Designing a nanobody against a bacterial BMC domain-containing protein

Target sequence: MGKAYGFFEIPSVTAAVVALDIMCKTAEVEMVTWEKKLGGRLVTIVIRGDVSAVKQAMEAAQEGGIKQPVVQVVIPNPHEEILKLVWQSANRVIS

Starting nanobody (VHH): EVQLVESGGGVVQPGGSLRLSCVASRITSSSRHYAWYRQTPGNQRDWLATITPYGTTYYADSVKGRFTVSRDNAKNTVYLQMNSLRPEDTALYYCRDKDYDYWGQGTLVTVSS

In silico complex, binder last:
Amino acid sequence: MGKAYGFFEIPSVTAAVVALDIMCKTAEVEMVTWEKKLGGRLVTIVIRGDVSAVKQAMEAAQEGGIKQPVVQVVIPNPHEEILKLVWQSANRVIS
Amino acid sequence: EVQLVESGGGVVQPGGSLRLSCVASRITSSSRHYAWYRQTPGNQRDWLATITPYGTTYYADSVKGRFTVSRDNAKNTVYLQMNSLRPEDTALYYCRDKDYDYWGQGTLVTVSS
Repeated sequence: MGKAYGFFEIPSVTAAVVALDIMCKTAEVEMVTWEKKLGGRLVTIVIRGDVSAVKQAMEAAQEGGIKQPVVQVVIPNPHEEILKLVWQSANRVIS
Repeated sequence: EVQLVESGGGVVQPGGSLRLSCVASRITSSSRHYAWYRQTPGNQRDWLATITPYGTTYYADSVKGRFTVSRDNAKNTVYLQMNSLRPEDTALYYCRDKDYDYWGQGTLVTVSS
């Protein structure tokens, strides 16, 4: 069974850091990457884990974070083209 | 040294109930995220449930509706109430402090006839 990926888009780097901390403390999820756009005024966090864990982590971050997400989605077992984009991003951030 | 000590494991028949305890020594439990995990031999530890400092609870699908996590901050104790137990719930159960990444030693739960 494949992993689910959560995409959590939020309007500041600091709010993204707080949201990620909540996510990782709430459920068994891991950060895959993040994408900063508009000079850091829009940040998308990508996490992965079992679908229930990802959903609950993102719910907790929405409720407990310092800013509301602009958009968020959970994609169970994403298409390989999504995975390519996500992991290309991860290679740039991790490297 | 911070210690998390689990207890309450034992042998129970399918359909039965057990309550596990996790006592946190040398730390204030009220500010921490505590989670329960379980492990069978040769497998990774599976996340089951989390309780936040504010009392909000989260569950893996495999145990939602059957297991309830709770806390008693006066006793620095976290509980896992396990109902409607099944043979596949047989495992070593661990509690974890998610803020500082401390683990307990585990308590064994066996569900069999």

The site on the target comprises helical residues around C24, K25 and T26, the loop residues A27 and E28, and a helical stretch including S52, A53, Q56, A60 and E63. The nanobody meets it with all three CDRs and with framework residues Y37, W47 and D61. Numbering is sequential along each chain and follows no antibody scheme. Every structure and binding effect here is a computer prediction, not a measurement.

1. Problem: Binder D101, in CDR3, has no steady contact with the target. What does D101G do? Solution: Predicted binding is improved, and D101G is kept. The glycine makes no contact either, but binder K98 gains a salt bridge with target E28. Removing a nearby negative charge may free the lysine to pair with the target.

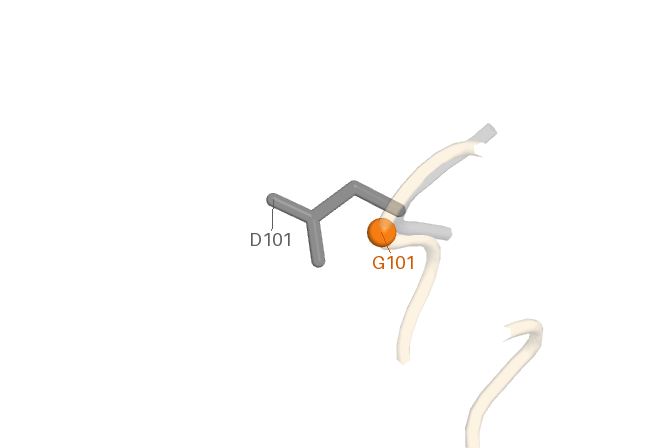
D101G in close-up, with the old side chain gray and the new residue orange; target residues, blue in these views, are too distant to appear. These views use one predicted model apiece and draw its polar contacts as dashes; some don't hold up in repeat predictions, and the text doesn't count them.

2. Problem: Binder T28, in CDR1, also makes no lasting contact. How does T28D fare? Solution: Predicted binding is essentially unchanged, and the substitution is not adopted. The aspartate stays clear of the target. The backbone of binder Y59 loses a hydrogen bond to target S52, at little apparent cost.

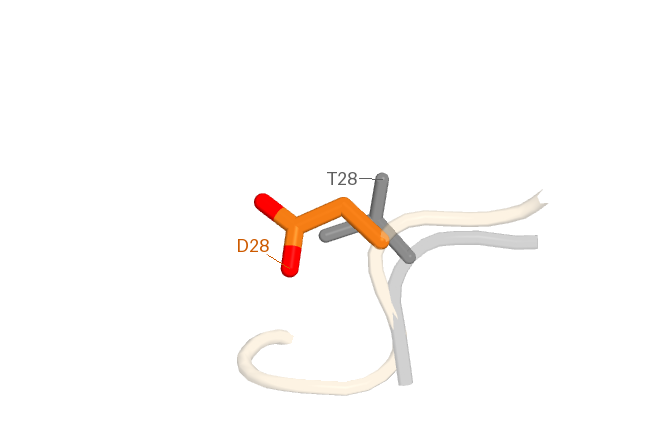
T28D, with no target residue near enough to draw.

3. Problem: Binder Y59, in CDR2, hydrogen-bonds through its backbone to target S52 and Q56. What follows from Y59L? Solution: The modelled interaction gets weaker, so tyrosine stays. Leucine keeps the Q56 bond, while the backbone of binder D61 takes over the bond to S52. This exchange hardly explains the decline; perhaps the tyrosine ring supports the local fold.

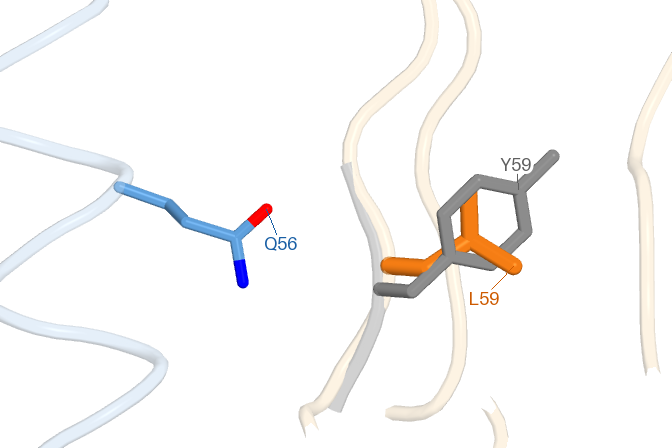
Y59L beside target Q56.

4. Problem: Binder K98, in CDR3, hydrogen-bonds to the backbone of target C24 and A27, lies against K25 and forms a salt bridge with E28. What is the effect of K98R? Solution: It is predicted to be harmful and is dropped. Arginine keeps these contacts and even adds a bond to the K25 backbone, so the contacts do not explain the result. Lysine's compact charged tip may fit among the backbone oxygens better than a broad guanidinium group.

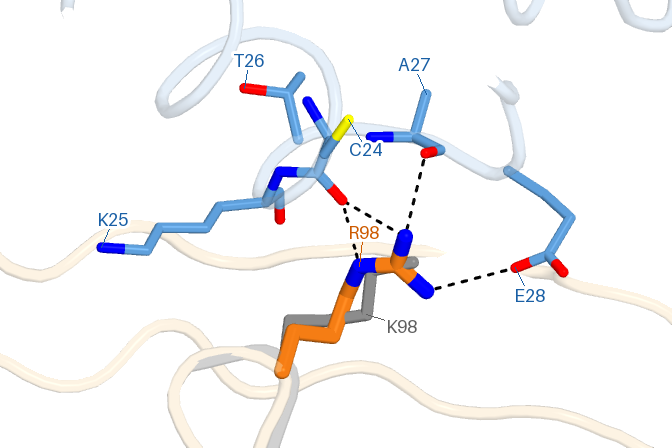
K98R with target C24, K25, T26, A27 and E28.

5. Problem: In CDR2, binder T50 touches target T26 and hydrogen-bonds to its backbone, while Y58 rests on T26, Q56 and A60. What happens with T50Y/Y58L? Solution: The modelled interface deteriorates sharply, and the mutant is discarded. It cannot be placed reliably on the target. Tyrosine may crowd position 50, and leucine may cover less of the helix, but their effects cannot be separated.

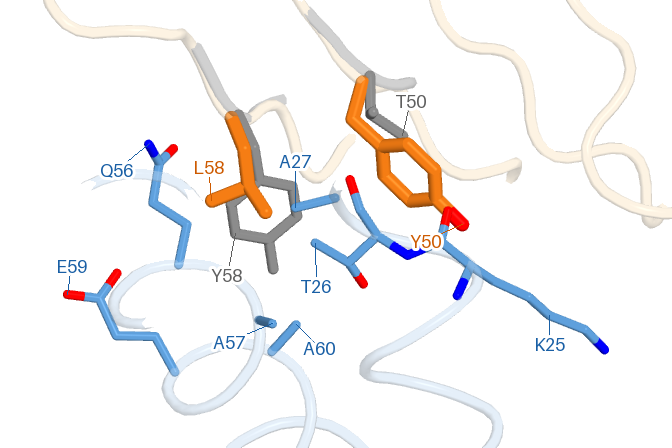
T50Y/Y58L laid onto the earlier design's pose, with target K25, T26, A27, Q56, A60 and neighbors.

6. Problem: Binder K98 reaches target C24, K25, A27 and E28. What does K98Y do? Solution: Predicted binding is greatly reduced, so lysine stays. No trustworthy binding pose emerges. A bulky, neutral ring cannot form the salt bridge and probably fits poorly against the target backbone.

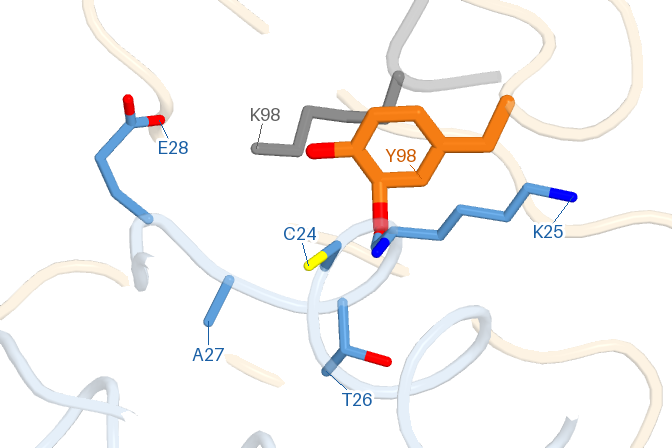
K98Y with target residues C24 through E28.

7. Problem: Binder T56, in CDR2, has no steady target contact. How does T56N fare? Solution: The modelled interaction gets stronger, and T56N joins D101G in the best design so far. The asparagine itself stays out of contact. Binder W47 gains a hydrogen bond to the backbone of target T26 and packs against Q56, while binder Y58 reaches target E59. Binder Y59 and D61 lose hydrogen bonds to target S52. The benefit seems indirect, perhaps from a small shift in how CDR2 sits.

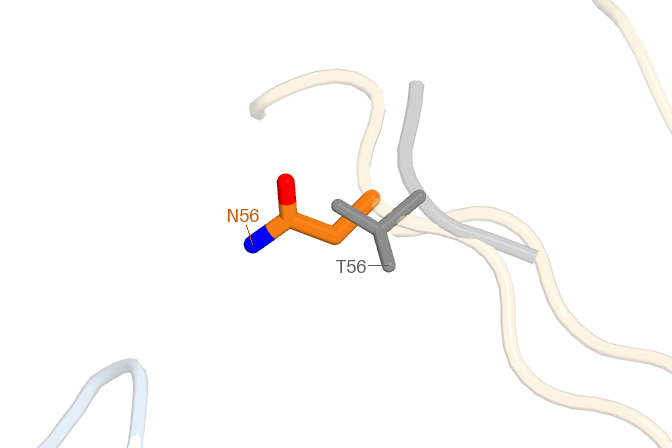
T56N, with no target residue close enough to show.

8. Problem: Binder R96, in CDR3, forms a salt bridge with target E28. What follows from R96D? Solution: The substitution is predicted to be very harmful and is rejected. The complex has no dependable pose. Reversing the charge probably replaces attraction to E28 with repulsion.

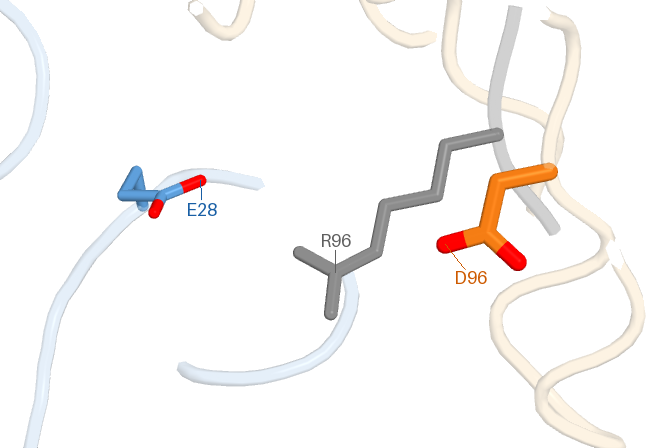
R96D beside target E28.

9. Problem: Binder T50 holds target T26, while Y58 now covers T26, Q56, E59 and A60 and hydrogen-bonds to E63. What is the effect of T50Q/Y58T? Solution: The modelled interaction gets much weaker, and neither substitution is kept. The binding arrangement becomes uncertain. Glutamine may be too long for position 50, threonine too small for position 58, or both.

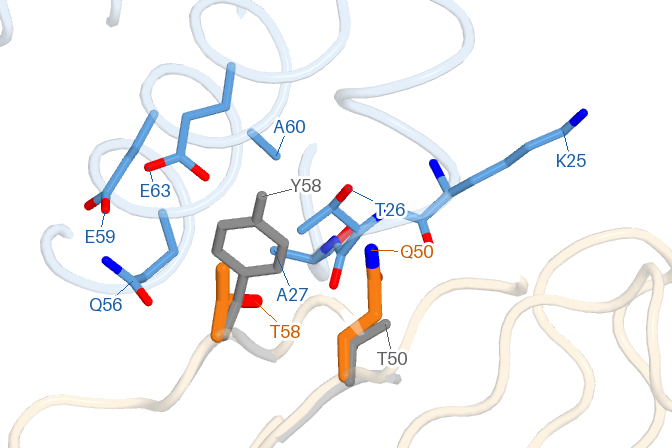
T50Q/Y58T laid onto the earlier design's pose, with target T26, Q56, E59, A60, E63 and neighbors.

10. Problem: Binder D99, in CDR3, packs against target K25 and forms a salt bridge with it. What happens with D99G? Solution: Predicted binding falls steeply, so aspartate stays. Glycine only grazes K25. Binder K98 also loses its bond to the backbone of target A27, and binder Y58 its contact with E59. Losing the charge pair is the likely cause, possibly compounded by a more flexible loop.

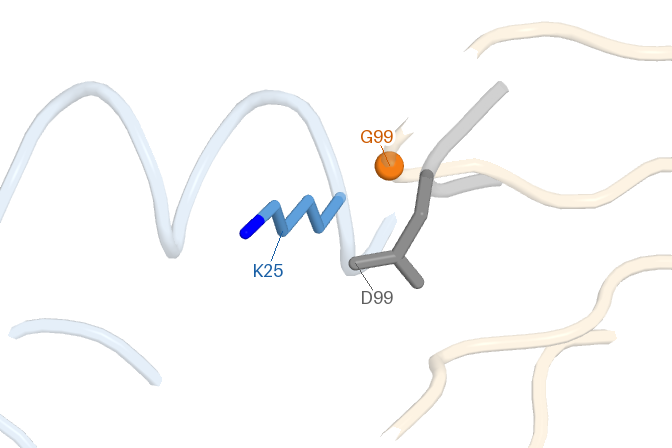
D99G beside target K25.

11. Problem: Binder Y58 spans target T26, Q56, E59, A60 and E63, and the Y59 backbone bonds to Q56. How does Y58T/Y59K fare? Solution: The modelled interface deteriorates greatly, and the pair is dropped. T58 bonds to the T26 backbone and touches Q56 but misses E59, A60 and E63. K59 keeps the backbone bond. Binder W47 and T50 lose their hydrogen bonds to target T26, and W47 leaves Q56. The missing ring at position 58 is a plausible cause, though Y59K may contribute.

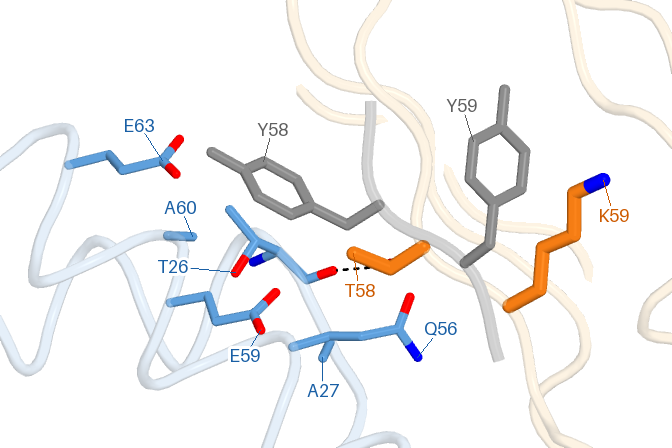
Y58T/Y59K with target T26, A27, Q56, E59, A60 and E63.

12. Problem: Binder T50 and K98 both hydrogen-bond to the target backbone, and K98 pairs with target E28. What does T50I/K98L do? Solution: Predicted binding is severely reduced, and the best design so far stands. No convincing pose is found. Neither hydrocarbon side chain can make those polar contacts, which probably matters, although the share of each is unknown.

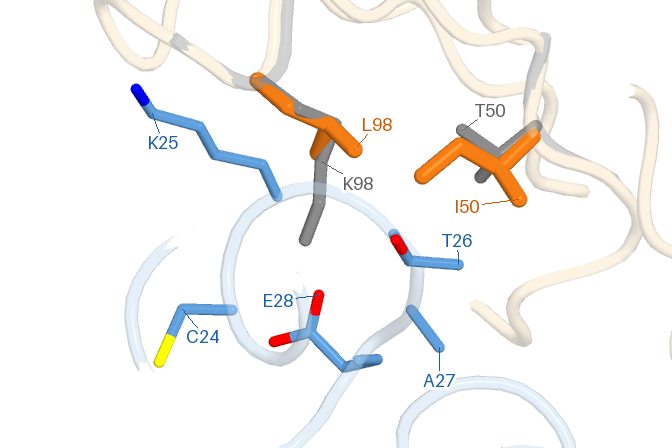
T50I/K98L laid onto the earlier design's pose, with target C24 through E28.

13. Problem: In CDR1, binder S29 has no steady target contact and H33 rests on target K25. What follows from S29F/H33Y? Solution: The pair is predicted to be helpful, and both are carried forward. F29 stays off the target, while Y33 still lies against K25. The larger ring may cover the lysine's hydrocarbon stem better, but the contact partner is the same and neither substitution can be credited alone.

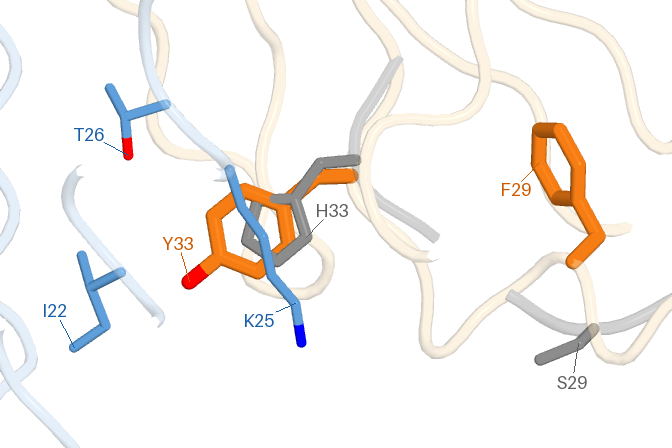
S29F/H33Y with target I22, K25 and T26.

14. Problem: Neither binder R32, in CDR1, nor T52, in CDR2, touches the target steadily. What is the effect of R32I/T52N? Solution: The modelled interface improves, and both enter the best design so far. Neither new residue makes contact. Binder Y33 now also packs against target T26, while binder W47 loses its bond to the T26 backbone. One or both substitutions may help by repositioning the neighboring Y33.

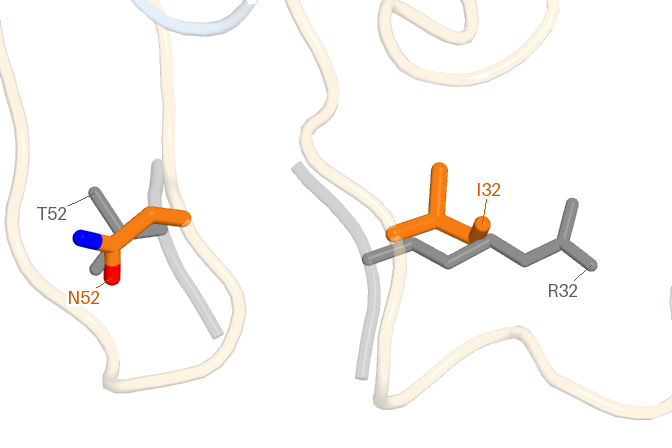
R32I/T52N, with no target residue near enough to draw.

15. Problem: Binder K98 and D99 form salt bridges with target E28 and K25, respectively. Both pack against K25, and K98 bonds to the A27 backbone. What happens with K98Y/D99F? Solution: The modelled interaction gets far weaker, so both charged residues stay. The mutant has no reliable placement. As the earlier single substitutions suggest, this patch seems to need complementary charges.

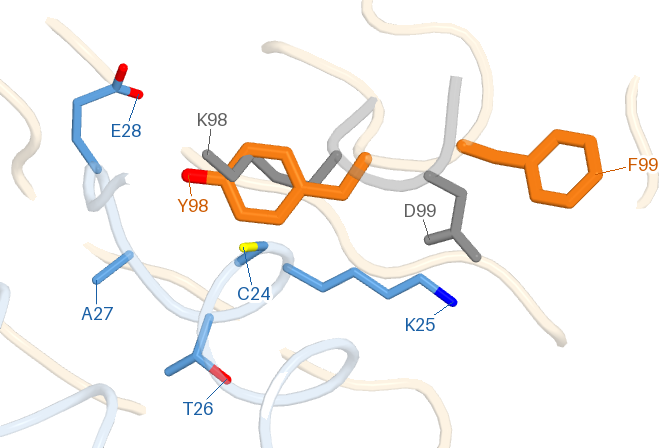
K98Y/D99F laid onto the earlier design's pose, with target C24 through E28.

16. Problem: Binder Y33 lies against target K25 and T26. How does Y33R fare? Solution: It is predicted to be highly harmful and is set aside. No credible pose results. Arginine removes the aromatic ring and brings a positive charge near K25, which probably repels it.

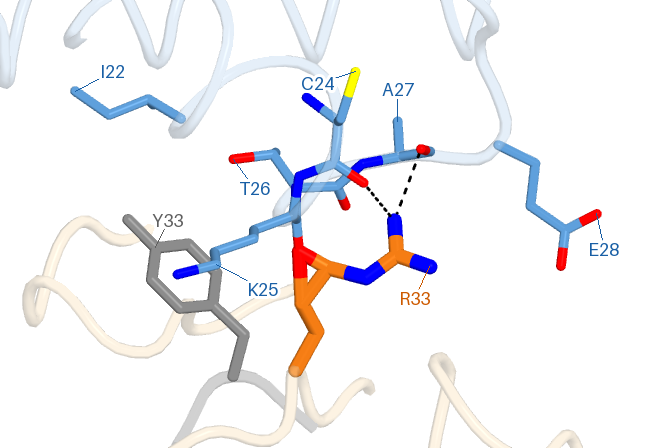
Y33R with target I22 and C24 through E28.

17. Problem: Binder Y33 covers target K25 and T26, and the Y59 backbone bonds to target Q56. What does Y33W/Y59R do? Solution: Predicted binding is reduced, and both tyrosines stay. W33 and R59 keep the same contacts, which leaves the decline unexplained. Tryptophan may be oversized, or position 59 may prefer tyrosine, as Y59L suggested.

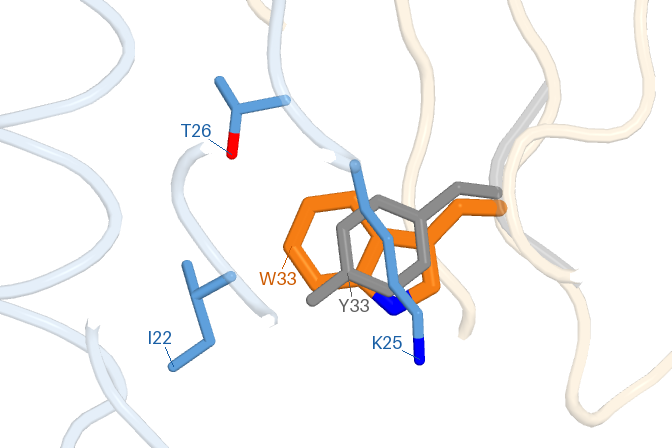
Y33W with target I22, K25 and T26.

The best design overall is mutant 14, which carries S29F/R32I/H33Y/T52N/T56N/D101G. Its predicted binding is greatly improved over the start, and its interface is modelled with confidence.

Final sequence: EVQLVESGGGVVQPGGSLRLSCVASRITFSSIYYAWYRQTPGNQRDWLATINPYGNTYYADSVKGRFTVSRDNAKNTVYLQMNSLRPEDTALYYCRDKDYGYWGQGTLVTVSS

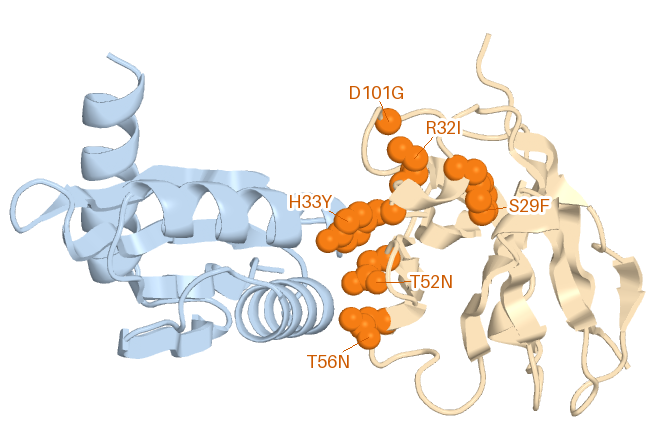
The final complex, with the target pale blue, the binder pale orange and side chains that differ from the start shown as orange spheres.

The predictions favor a binder that matches the charges of target K25 and E28. In CDR3, this means aspartate at position 99 facing K25, and arginine at 96 and lysine at 98 facing E28. Even arginine is a poorer choice at 98.

Around these charges, the models favor tyrosine at binder position 33 over target K25 and T26, a small hydroxyl-bearing threonine at 50 against T26, and tyrosine at 58 across the helix from Q56 to E63. The evidence for 50 and 58 comes only from paired substitutions. Tyrosine is also preferred at 59, although its contact is through the backbone. Binder Y37 meets target E28, W47 covers A27, E28, A53 and Q56, and D61 meets S52, but these framework residues are untested.

The predictions argue against removing or reversing the interface charges, putting arginine at 33, or replacing T50 and Y58 together. They favor keeping these anchors and adjusting nearby residues that do not touch the target, where most of the retained substitutions lie.